An isoleucine on a strand of aspartate kinase, from Pseudomonadota, offers a greasy foothold in a site otherwise rich in charged and polar side chains. The binder is a nanobody, numbered sequentially along its chain, as is the target. All structures and binding outcomes here come from computation, not measurement.

Target sequence: MAPRIKLRLLDGAYGVARLHADASIPAWADGAGFLSISRTDDELSVVCRQERIPDDVQSDIGWNCLKLQGPFAFDETGIVLSVIEPLSTNDIGIFVVSTFDGDHLLVKSKDLEKTSELLADAGHSLV

Starting nanobody: QVQLAETGGGLVQPGGARTLSCAASESLDNLVYTGWYRQAPGKPRELVAEIMATGIAFYGDSLKGRFTISRDNAANTVNLQMNNLAPEDTALYYCNAIREEGDYSKRYWGQGTQVTVSS

That isoleucine, target I61, lies against I98, S105 and R107 of the binder's CDR3. Binder Y33 in CDR1 meets target A13 and S109, while CDR2 reaches target D11, G12, N64 and L112. Each round mutates the template, meaning the best design so far, and is judged against it.

Round 1 makes V32I and S105A. Binder V32 grazes target S109 and K110, while S105 rests on target I61 and hydrogen-bonds to its backbone and to K108. Here is what the pair does: it raises predicted affinity, and both mutations enter the template. I32 brushes target G62 and K110, and A105 stays on I61 without the hydrogen bonds. Those bonds appear dispensable, though neither mutation can be credited alone.

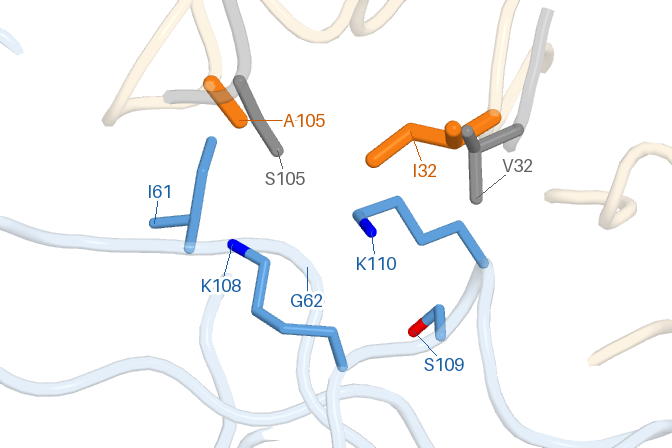
S105A and V32I near target I61, K108 and K110, with old side chains gray, new ones orange and target residues blue. Each close-up shows one of several predicted models, with close polar atoms joined by dashes; the text counts only contacts that most of the models share.

Round 2 tries R107Y, where the binder's arginine lies against target I61. With tyrosine present, the modelled hold on the target loosens, and the template stands. The variant has no reliable pose. Arginine's flexible stem may fit here better than a rigid ring.

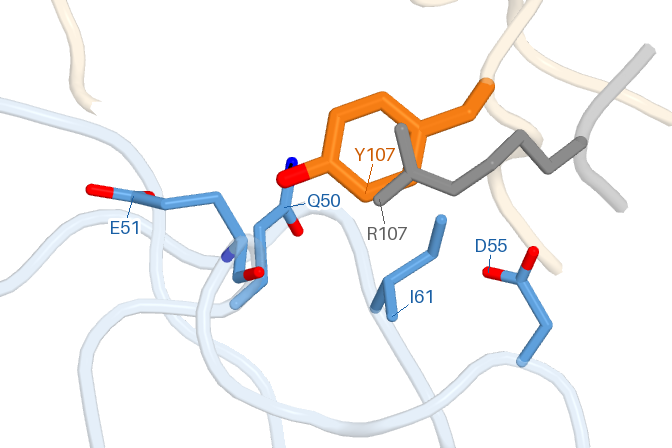
R107Y with target Q50, E51, D55 and I61.

Round 3 combines Y33H and E100K. Binder Y33 contacts target A13 and S109, hydrogen-bonding to the latter, and E100 leans on target K110. Predicted binding trails the template's by a wide margin, and the pair is dropped. No dependable placement emerges. Histidine offers less nonpolar surface, and lysine could repel K110, so either may be responsible.

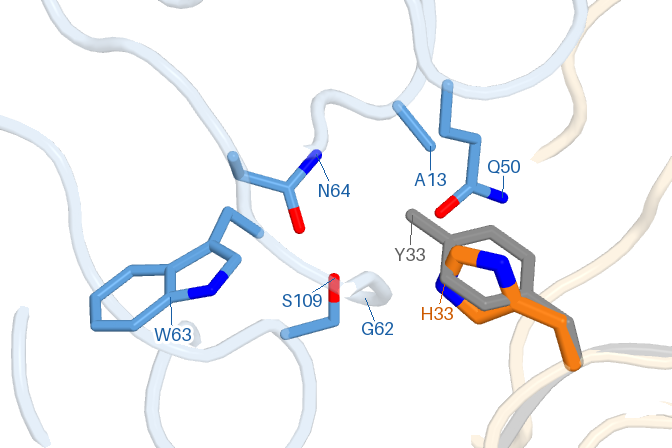
Y33H, laid onto the template's pose, with target A13, N64 and S109.

Round 4 brings I56L and F58E to CDR2. Binder I56 just reaches target L112, and F58 covers target D11 and G12. The variant is expected to bind much worse and is discarded. Its pose is uncertain. Replacing a ring with a negative charge beside D11 is the likelier problem, but the mutations are not separated.

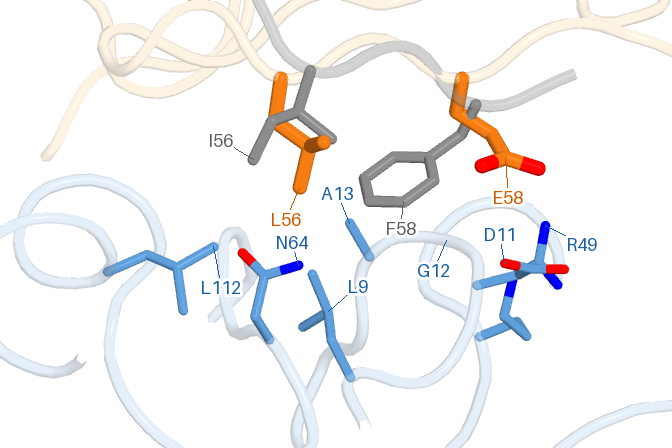
F58E and I56L with target D11, G12 and L112.

Round 5 pairs Y33K with D103H. Binder Y33 sits on target A13 and S109, while D103 skims target D60. The computed verdict is strongly destabilizing for binding, so the template stays. The model cannot settle on a pose. Lysine may be a poor substitute for a ring lying over small residues, though D103H could contribute.

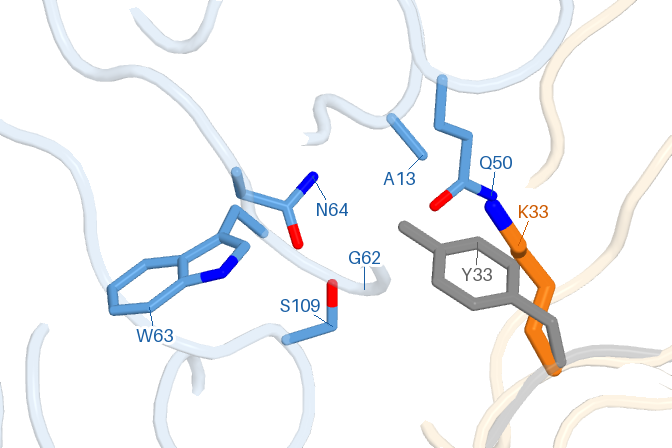
Y33K, laid onto the template's pose, with target A13, N64 and S109.

Round 6 changes only binder E100, which lies along target K110. With E100W, predicted affinity falls sharply, and the mutation is left behind. No trustworthy complex results, but tryptophan is plausibly too bulky for the space.

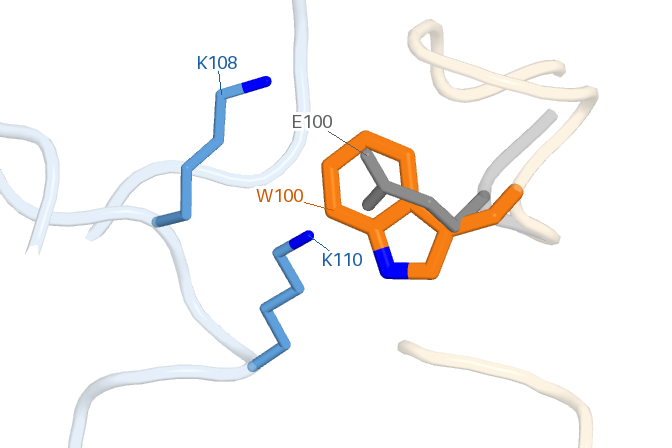
E100W with target K108 and K110.

Round 7 tests E100Q at the same contact with target K110. The mutation raises predicted affinity and joins the template. Binder Q100 still lies along K110, so the contacts do not explain the gain. Glutamate shows no salt bridge there, and a neutral amide of similar size may cost less to withdraw from water.

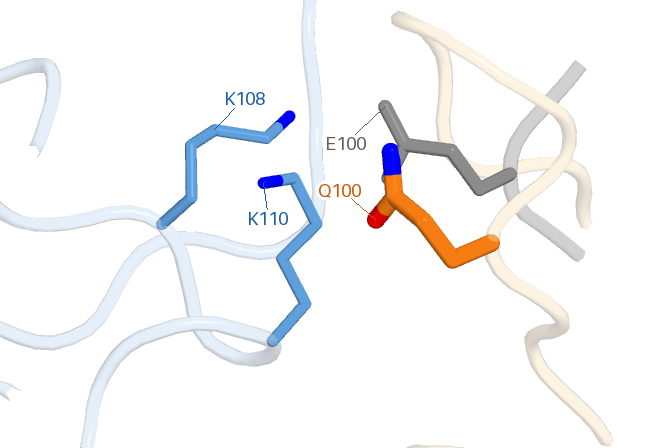
E100Q with target K108 and K110.

Round 8 makes M52S and I56Y. Binder M52 spans target N64, S109 and L112, while I56 lightly touches target L9 and L112. With both mutations, the modelled grip loosens, and neither is kept. S52 only grazes S109, whereas Y56 settles against L9, N64 and L112. Binder F58 trades target D11 for A13, I32 loses its packing on target K110, and binder E50 moves away from target E51. The new ring may not make up for the missing methionine and the shifted fit.

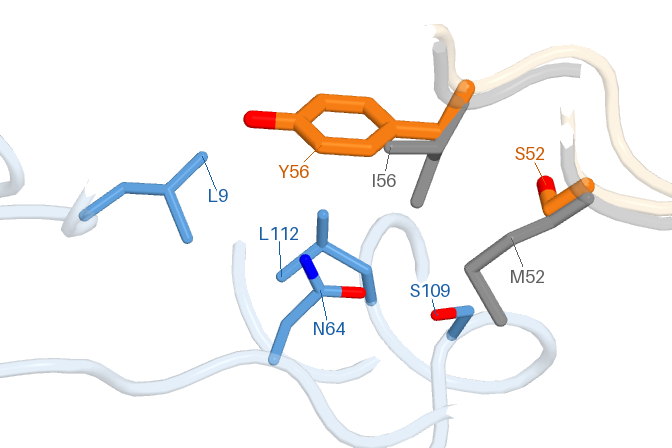
I56Y and M52S with target L9, N64, S109 and L112, the template laid onto the variant's pose.

Round 9 introduces I32R and R107L. Binder I32 rests against target K110, and R107 against target I61. Computed binding falls far short of the template's, and the pair is set aside. The pose is unresolved. R32 could repel K110, and leucine, like tyrosine earlier, may not reproduce arginine's fit at 107.

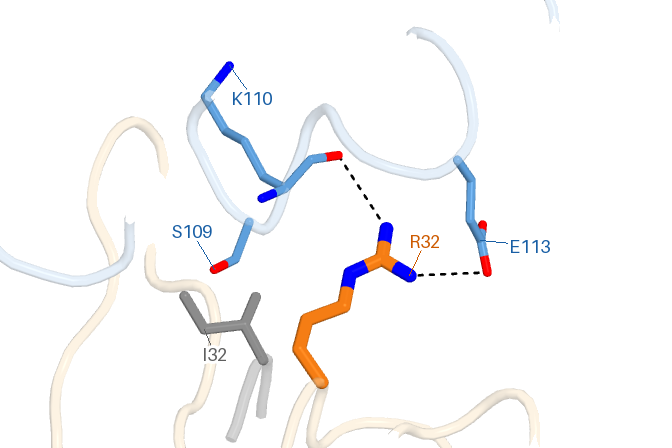
I32R with target S109, K110 and E113.

Round 10 tries F58Y and Y104R. Binder F58 lies over target D11 and G12, while Y104 has no consistent partner. The variant is predicted to bind about equally, leaving the template unchanged. Y58 keeps the ring's contacts and adds a hydrogen bond to target N64, and R104 brushes target S59. The new bond may simply replace one to water.

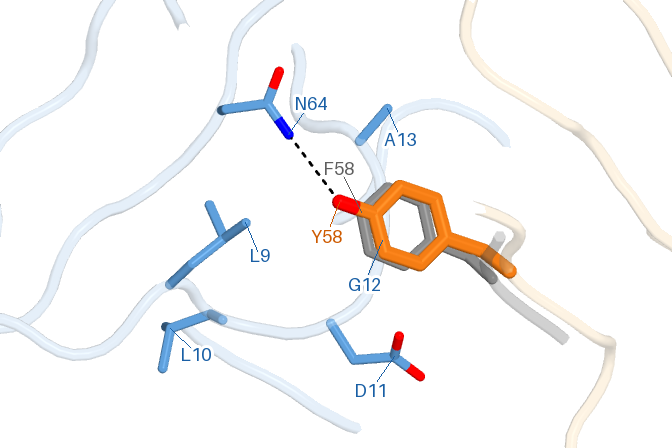
F58Y with target D11, G12 and N64.

Round 11 makes T54I, where the binder's threonine only skims target E113. The predicted verdict is stabilizing for binding, and the mutation is carried forward. I54 nestles against L112 and E113 on a target helix. The larger, nonpolar side chain probably covers the leucine and the glutamate's carbon stem more fully.

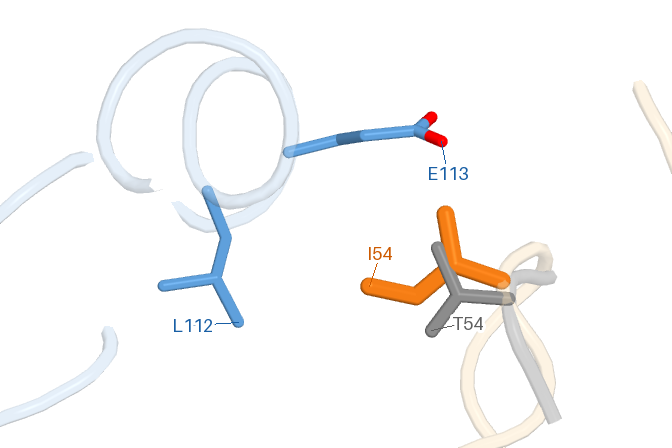
T54I with target L112 and E113.

Round 12 combines I54E and A105Y. Binder I54 contacts target L112 and E113, and A105 sits on target I61. Modelled affinity drops steeply, and the template stands. No convincing pose is found. Glutamate would face a like charge in E113, and tyrosine may crowd a spot that accommodates serine or alanine. Either could account for the loss.

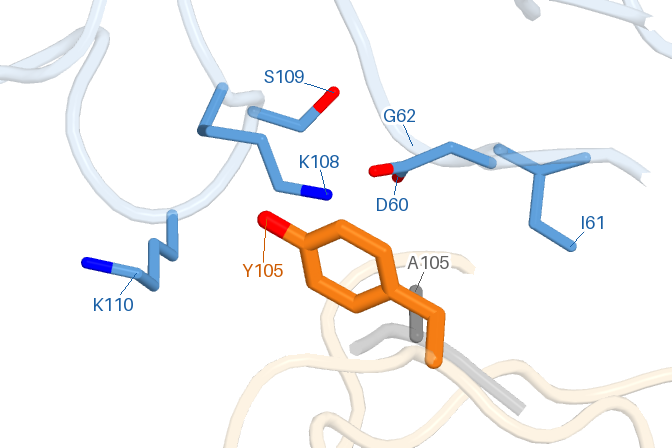
A105Y, laid onto the template's pose, with target I61, G62 and K108.

Round 13 pairs N30D with F58Y. Binder N30 makes no lasting contact, and F58 covers target D11 and G12. The pair leaves predicted affinity essentially unchanged and is not adopted. D30 also lacks a partner, while Y58 again hydrogen-bonds to target N64. Binder M52 loses its packing on N64 and I56 on target L9, which may offset the new bond.

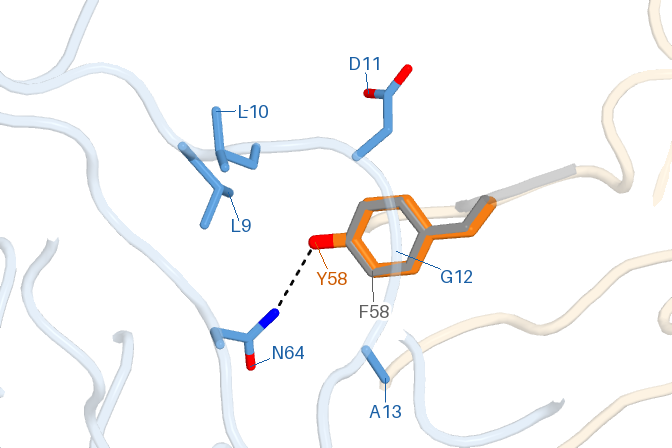
F58Y with target L9, D11, G12 and N64.

Round 14 tests Y104R alone, at a binder position with no regular target contact. With arginine present, the computed hold stays about the same, as does the template. R104 forms a salt bridge with target D60. The bridge may be too exposed to water to add much.

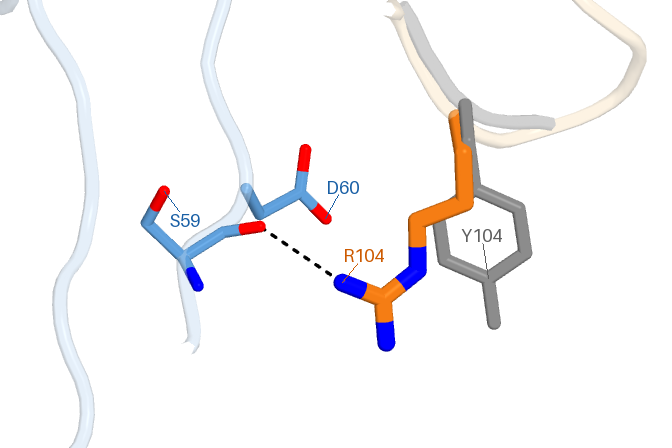
Y104R with target S59 and D60.

Round 15 makes Y33F and G102L. Binder Y33 lies on target A13 and S109 and hydrogen-bonds to N64 and S109, while G102 grazes target K110. Predicted binding surpasses the template's, and both mutations are kept. F33 retains the packing without the hydrogen bonds, and L102 has no steady contact. Binder E50 and W109 gain hydrogen bonds to target Q50 and D55 respectively, while binder I56 leaves target L9. The ring seems to matter more than its hydroxyl, but the gain belongs to the pair.

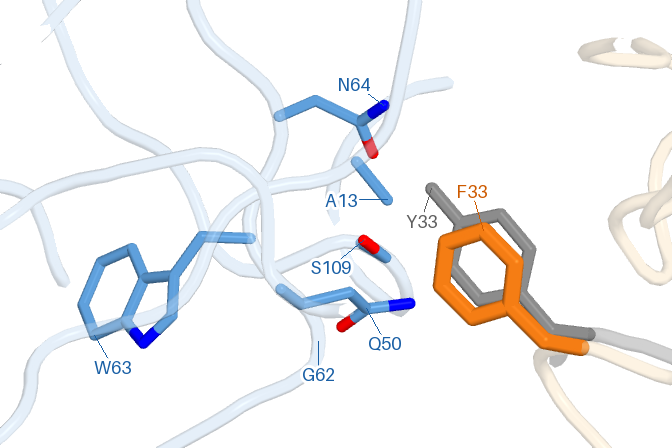
Y33F with target A13, Q50, N64 and S109.

The best design carries V32I, Y33F, T54I, E100Q, G102L and S105A. It has a confidently modelled interface and is predicted to bind far better than the starting nanobody.

Final sequence: QVQLAETGGGLVQPGGARTLSCAASESLDNLIFTGWYRQAPGKPRELVAEIMAIGIAFYGDSLKGRFTISRDNAANTVNLQMNNLAPEDTALYYCNAIRQELDYAKRYWGQGTQVTVSS

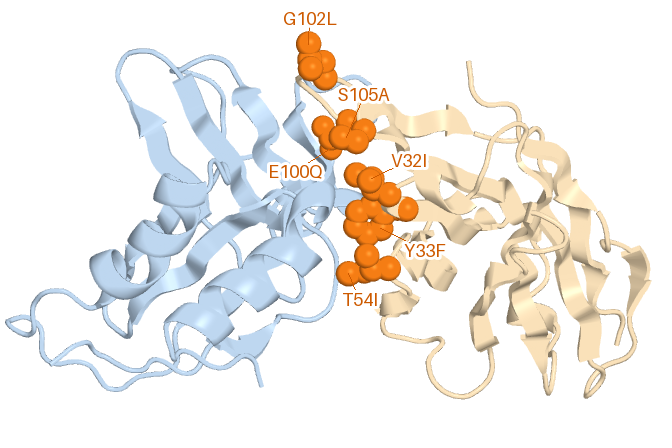
The final complex, with the target pale blue, the binder pale orange and side chains that differ from the start as orange spheres.

For this target, the predictions favor close, largely nonpolar packing. The clearest evidence, from single mutations, supports binder isoleucine at 54 against target L112 and E113, glutamine at 100 along target K110, and arginine over tyrosine at 107 beside target I61. Paired mutations suggest a small residue at binder 105, joining I98 on I61, and phenylalanine at 33 over target A13 and S109. They also suggest keeping isoleucine at 32 near target K110, methionine at 52 against target N64 and L112, and an aromatic ring at 58 over target D11 and G12.

The predictions disfavor tryptophan at binder 100. Less certainly, they argue against bulk at 105, histidine or lysine at 33, positive charge facing target K110, and negative charge facing target D11 or E113. An extra hydrogen bond from binder 58 or salt bridge from 104 brings no clear predicted gain.